Q: The target is a bacterial GCN5 N-acetyltransferase: MPIQPVIHTDNLLLRPFEISDSSRVKELAGDSKIAKTTLNVPHPYEDGMAELWINSHKDIFINKKGIIYAIIKKYSNELIGTVALMINNIHRKAELSYWIGVPYFNKGYCTESSKALIEYGFKELNLNKIYALCMDSNIGSYRVMEKIGMKYEGTRKQDVIKNGVPKDLKSYSILKEEFNKRR

The starting design is a 65-residue minibinder: DSFYFAMSKEFQRNFIQAIYEYAKSELEELEASGDTSPETQARIRRLRRLLRLFERFLRELEESQ

Where do they meet?

A: A short binder strand, Phe3 to Phe5, lies against target residues including Tyr98 and Phe105. The binder's first helix covers target Met86, Ile60, Trp53 and Leu52, and its second reaches the target's loops around Pro42 and Glu46. All structures and outcomes here are computed, and none has been checked by experiment.

Q: What happens with Ile19 to Tyr, in the binder's first helix?

A: Predicted affinity decreases sharply. Ile19 rests against target Leu52 and Trp53, whereas the tyrosine candidate has no reliable placement on the target. A rigid ring with a polar tip may fit this hydrophobic spot poorly.

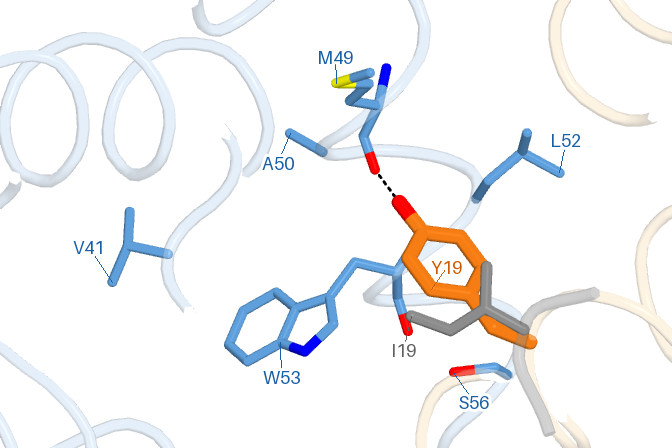
Ile19 to Tyr near target Leu52 and Trp53, with the old side chain gray, the new one orange and target residues blue. The close-ups each come from a single predicted structure, whose polar contacts are dashed; only those that persist from model to model count as bonds in the text.

Q: And Ile19 to Tyr together with Asp1 to Tyr and Tyr4 to His?

A: This is expected to be a far weaker binder than the start. Originally, Asp1 forms a salt bridge with target Lys162, and Tyr4 lies against target Ile34, Thr37 and Met135. The new contacts are too uncertain to read. Since Tyr19 alone has a similar effect, little can be said about the other substitutions.

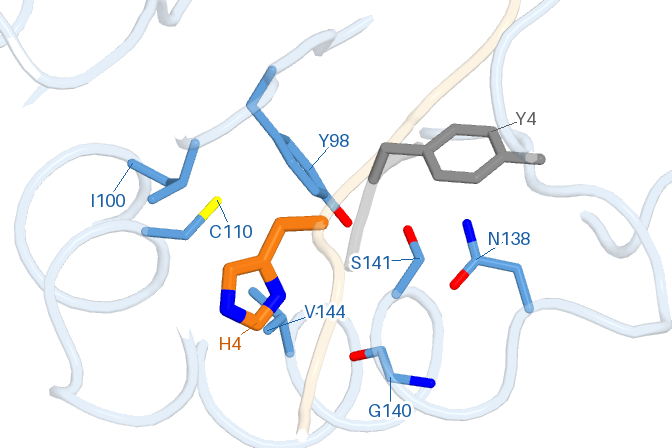
Tyr4 to His, with target Tyr98, Asn138 and Ser141.

Q: What about Phe11 to Arg, early in the first helix?

A: The calculation strongly disfavors it. Phe11 covers target Met86, Glu95 and Ser97. Arginine could in principle pair with that glutamate, but no dependable pose emerges, perhaps because a long, charged side chain is hard to accommodate here.

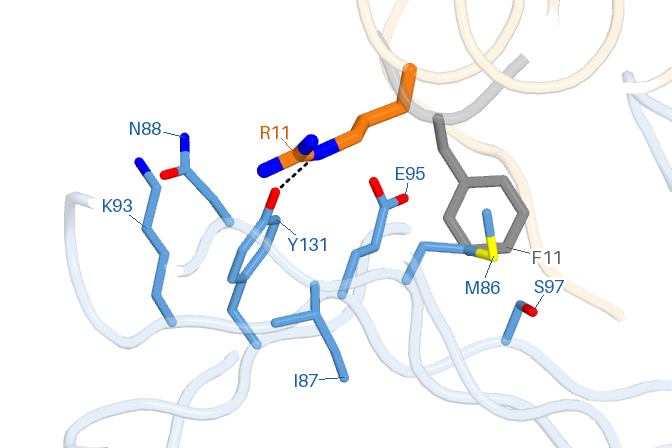
Phe11 to Arg, with target Met86, Glu95 and Ser97.

Q: How does Leu53 to Phe fare in the second helix?

A: It is expected to reduce affinity. Leucine touches target Glu46, while phenylalanine meets target Pro42 and Met49. Those seem suitable partners for a ring, but binder Tyr4 loses target Ile34 and Met135, so the cost may lie elsewhere. The starting design remains the current lead.

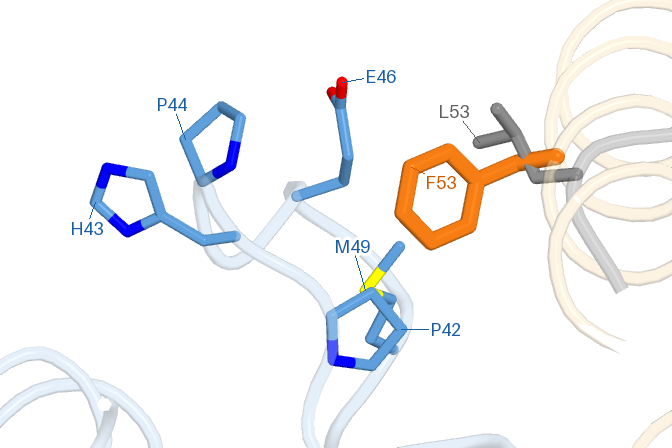
Leu53 to Phe, with target Pro42, Glu46 and Met49.

Q: In the same helix, what does Leu50 to Tyr do?

A: Predicted affinity increases, and this candidate becomes the current lead. Leucine contacts target Glu46, Met49 and Leu52. Tyrosine keeps the latter two, adds target Gly48 and hydrogen-bonds to the backbone of target Asp47, although binder Arg46 loses its salt bridge to that aspartate. A broad ring plausibly suits this partly hydrophobic, partly polar surface.

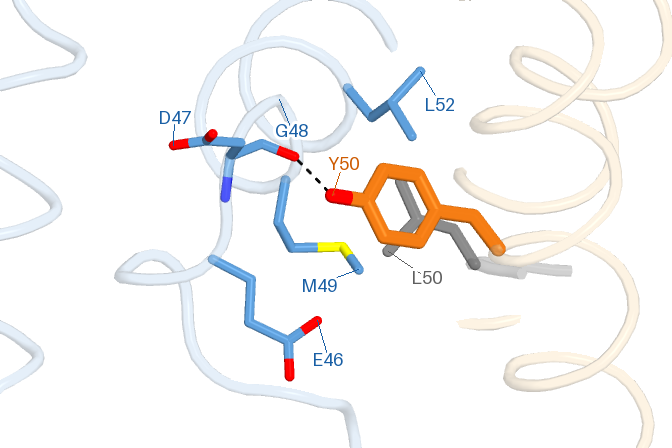
Leu50 to Tyr, with target Asp47, Gly48, Met49 and Leu52.

Q: Building on that, what of Asp1 to Tyr, Lys9 to Phe and Leu53 to Ile?

A: The combination is disfavored by the calculation and is not kept. Position 1 only grazes the target either way, and Phe9, in the first helix, finds no lasting partner. Leu53 now rests on target Pro42, which isoleucine hardly reaches. That looser fit may matter, but no substitution can be singled out.

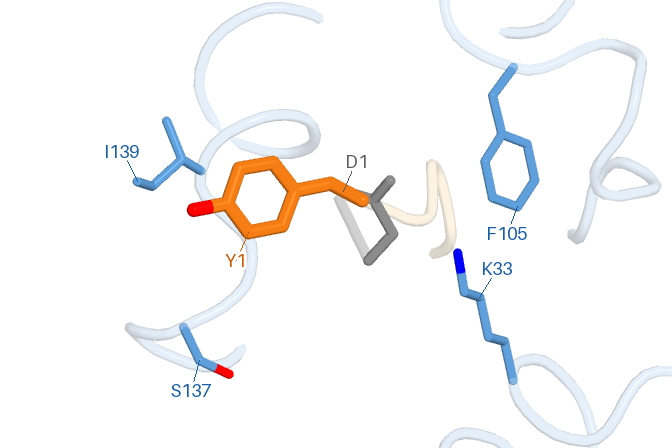
Asp1 to Tyr, with target Lys33, Phe105, Ser137 and Ile139.

Q: What about Phe11 to Ser with Ile19 to Met?

A: The pair is expected to enhance affinity, and both carry forward. Ser11 keeps target Met86, gives up target Ser97 and hydrogen-bonds to target Glu95, where phenylalanine simply packed. Met19 retains target Leu52 and Trp53 but loses target Ser56. Small, polar serine and flexible methionine may fit where arginine and tyrosine struggle, though their contributions cannot be separated.

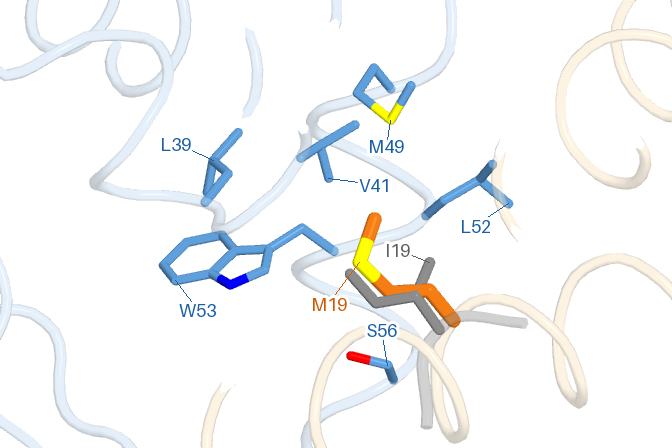
Ile19 to Met, with target Leu52, Trp53 and Ser56.

Q: Along that helix, how about Asn14 to Thr, Ile16 to Leu and Tyr20 to Arg?

A: This is expected to be a stronger binder, and it becomes the current lead. Asn14 merely brushes target Met86, while threonine nestles against target Ile60, Lys65 and Met86. Leu16 trades faint contact with target Leu39 and Val41 for packing on target Pro42. Position 20 has no steady partner before or after. Fuller nonpolar contact is a plausible explanation, with credit belonging to the set.

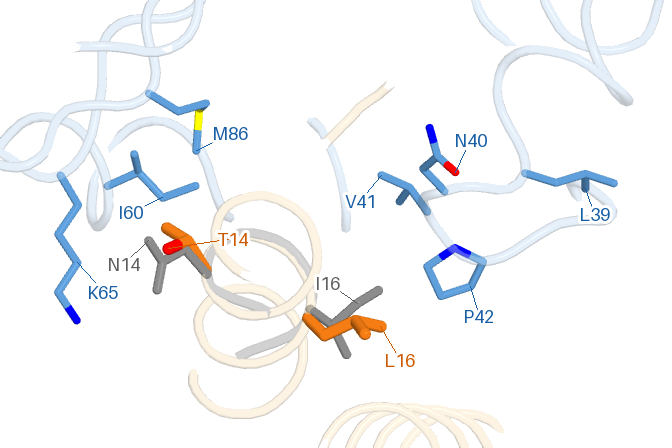
Asn14 to Thr and Ile16 to Leu, with target Pro42, Ile60, Lys65 and Met86.

Q: What follows from Ser8 to Ala and Arg46 to Met?

A: Predicted affinity is about unchanged, so the current lead stays. In the loop after the strand, Ala8 loses serine's side-chain hydrogen bond to target Glu95 but keeps the backbone one. In the second helix, Met46 exchanges arginine's contacts with target Asp47 for packing on target Gly48. A new hydrogen bond from binder Glu10 to target Asn88 may compensate.

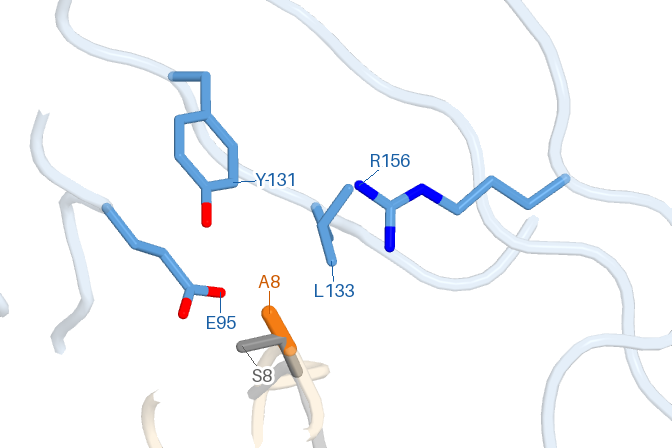
Ser8 to Ala, with target Glu95, Tyr131 and Leu133.

Q: And Ala6 to Gly with Lys24 to Arg?

A: The calculation shows no real preference, and neither is adopted. Ala6, just past the strand, touches target Leu133 and Leu169 and forms a backbone hydrogen bond with the former. Glycine loses these as the binder shifts, and binder Met7 takes over contact with target Leu133. Position 24, in the first helix, stays clear of the target.

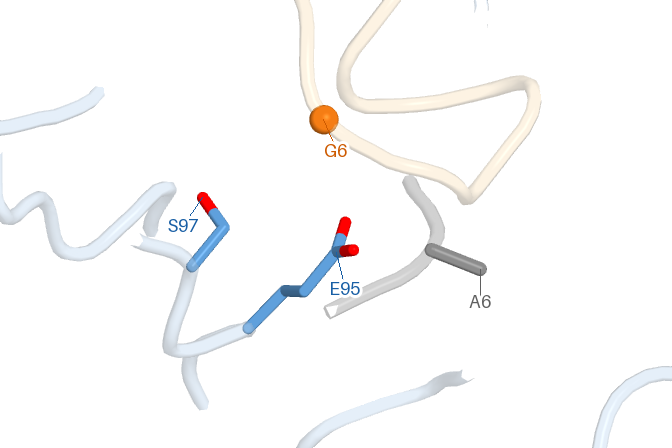
Ala6 to Gly near target Glu95 and Ser97, with the old binder overlaid on the new pose.

Q: At the N-terminus, what about Asp1 to Gly and Phe3 to Asn?

A: Expected affinity holds roughly level, leaving the current lead in place. Gly1 loses the salt bridge that Asp1 now makes with target Lys33. Asn3 keeps target Phe105 and hydrogen-bonds to target Asn106, but lacks the ring's reach to target Cys110 and Val144. Polar contact may partly replace packing here.

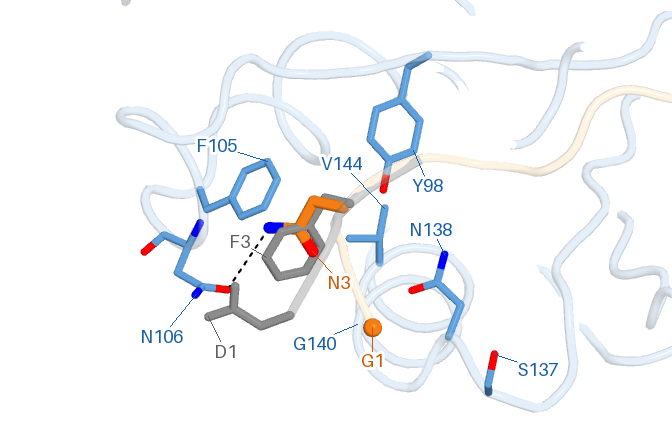
Phe3 to Asn and Asp1 to Gly, with target Phe105, Asn106, Asn138 and Val144.

Q: How do Ser2 to Met, Tyr4 to Leu and Glu26 to Ala compare?

A: Predicted affinity barely moves, and they are set aside. Tyr4 lies against target Thr37, Trp99 and Asn138, while Leu4 has no steady partner. Positions 2 and 26 contribute little contact either way. The pose shifts, bringing binder Phe5 onto target Trp53, Thr82 and Trp99, which may offset the losses.

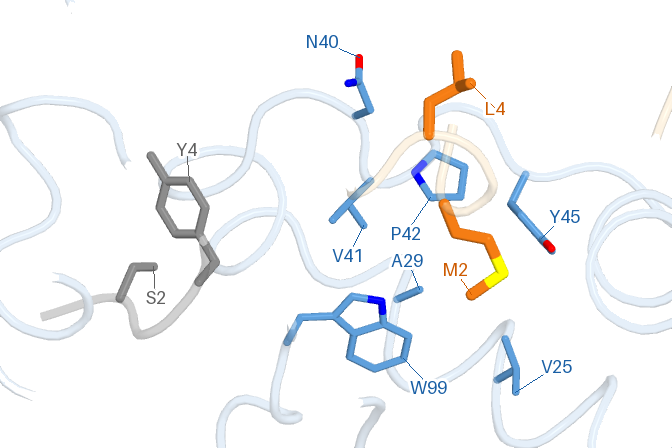
Ser2 to Met and Tyr4 to Leu near target Val41, Pro42 and Trp99, with the old binder overlaid on the new pose.

Q: What if Tyr4 to Leu comes with Phe5 to Glu?

A: The calculation rates this about equal to the current lead, which stands. Here Leu4 keeps target Thr37 and Trp99. Glu5 hydrogen-bonds to the backbone of target Leu133, abandoning phenylalanine's backbone pairing with target Tyr98 and its packing on target residues including Leu96, Ala132 and Met145. The contacts do not explain why this costs so little.

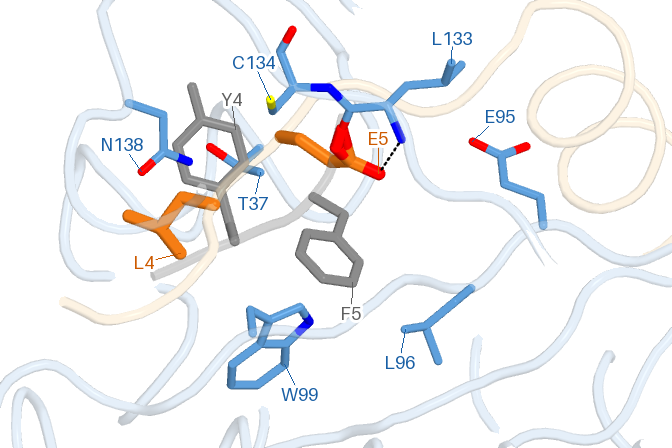
Phe5 to Glu and Tyr4 to Leu, with target Thr37, Leu96, Trp99 and Leu133.

Q: What about Ala6 to Val, Glu26 to Arg and Tyr50 to Phe?

A: No clear change in affinity is expected, so none carries forward. Val6 keeps target Leu169 and swaps target Leu133 for Met135. Arg26 loses a glancing contact with target Leu52. Phe50 preserves the ring's packing without the hydrogen bond to target Asp47, suggesting that the ring matters more than the hydroxyl.

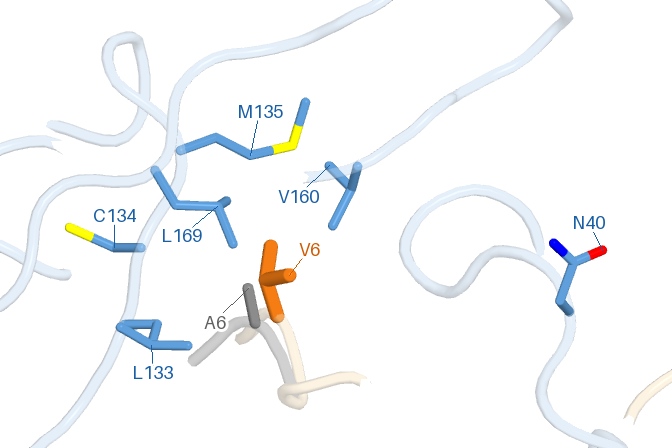
Ala6 to Val, with target Leu133, Met135 and Leu169.

Q: And Tyr50 to Phe alongside Phe3 to Gln and Gln12 to Tyr?

A: This is expected to bind about as well as the current lead, without replacing it. Phe50 again covers target Gly48, Met49 and Leu52. Gln3 packs less widely than phenylalanine but keeps target Phe105 and pairs its backbone with target Ile100. In the first helix, position 12 moves from target Asn40 to Val41. These exchanges seem to balance.

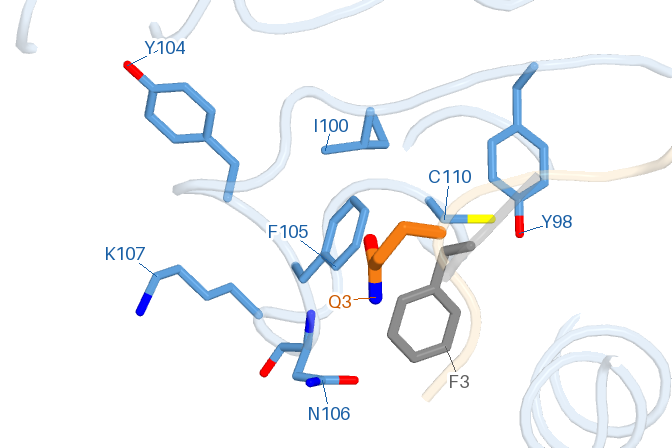
Phe3 to Gln, with target Ile100, Phe105 and Asn106.

Q: What comes of Ser8 to Ala, Phe15 to Ile and Tyr22 to Phe?

A: The calculation is essentially indifferent, and the current lead remains. Ala8 retains the backbone bond to target Glu95. In the first helix, Phe15 spans target Trp53, Ile60, Ile68 and Met86, of which isoleucine reaches only Met86. Phe22 keeps its packing but loses the hydrogen bond to target Asn55. Why these losses are tolerated is unclear.

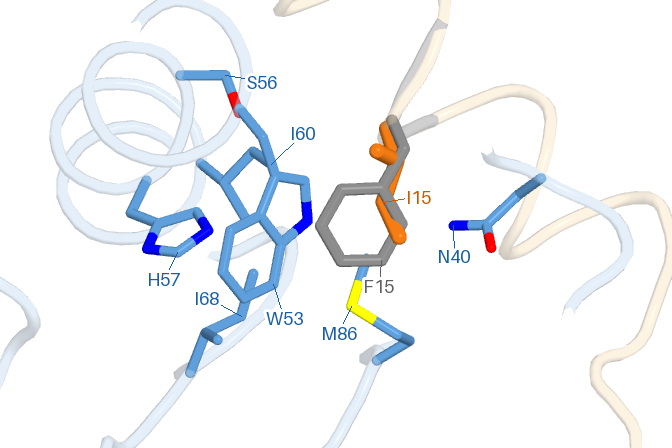
Phe15 to Ile, with target Trp53, Ile60, Ile68 and Met86.

Q: How about Ser2 to Phe with Phe15 to Met?

A: Predicted affinity stays much the same, and neither is retained. Phe2 loses serine's faint contacts. Met15 keeps target Trp53, Ile60 and Met86 while losing Ile68, so a flexible hydrophobic chain seems adequate. The pose also shifts, with binder Phe3 leaving target Phe105, which complicates that reading.

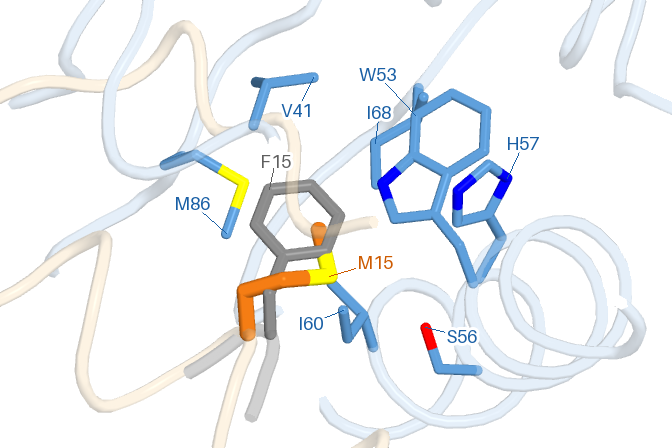
Phe15 to Met, with target Trp53, Ile60, Ile68 and Met86.

Q: Which design comes out best overall?

A: The one combining Phe11 to Ser, Asn14 to Thr, Ile16 to Leu, Ile19 to Met, Tyr20 to Arg and Leu50 to Tyr. It has a confidently modelled interface and is expected to be a much stronger binder than the start.

Its sequence is: DSFYFAMSKESQRTFLQAMREYAKSELEELEASGDTSPETQARIRRLRRYLRLFERFLRELEESQ

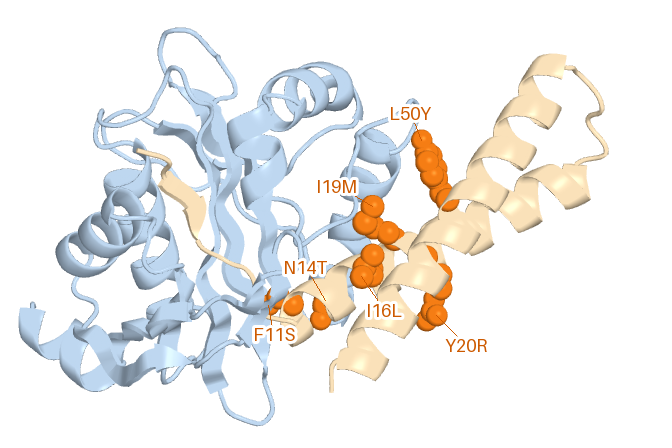
The final complex, with the target pale blue, the binder pale orange and side chains that differ from the start as orange spheres.

Q: What does this target want from a binder?

A: The predictions favor nonpolar coverage by both helices, edged with hydrogen bonds. Binder position 50 suits an aromatic ring over target Gly48, Met49 and Leu52, with the hydroxyl apparently optional. Position 15 carries a hydrophobic side chain near target Met86, while Phe54 and Phe57 cover target Pro42. Favored as groups are small, polar Ser11 beside target Glu95 with flexible Met19 against target Leu52 and Trp53, and Thr14 by target Ile60 with Leu16 on target Pro42, accompanied by Arg20.

The binder's strand makes extensive contacts, yet tolerates varied side chains and sometimes rearranges. The predictions argue most strongly against Tyr19 and Arg11, and also against Phe53 and the combination of Tyr1, Phe9 and Ile53.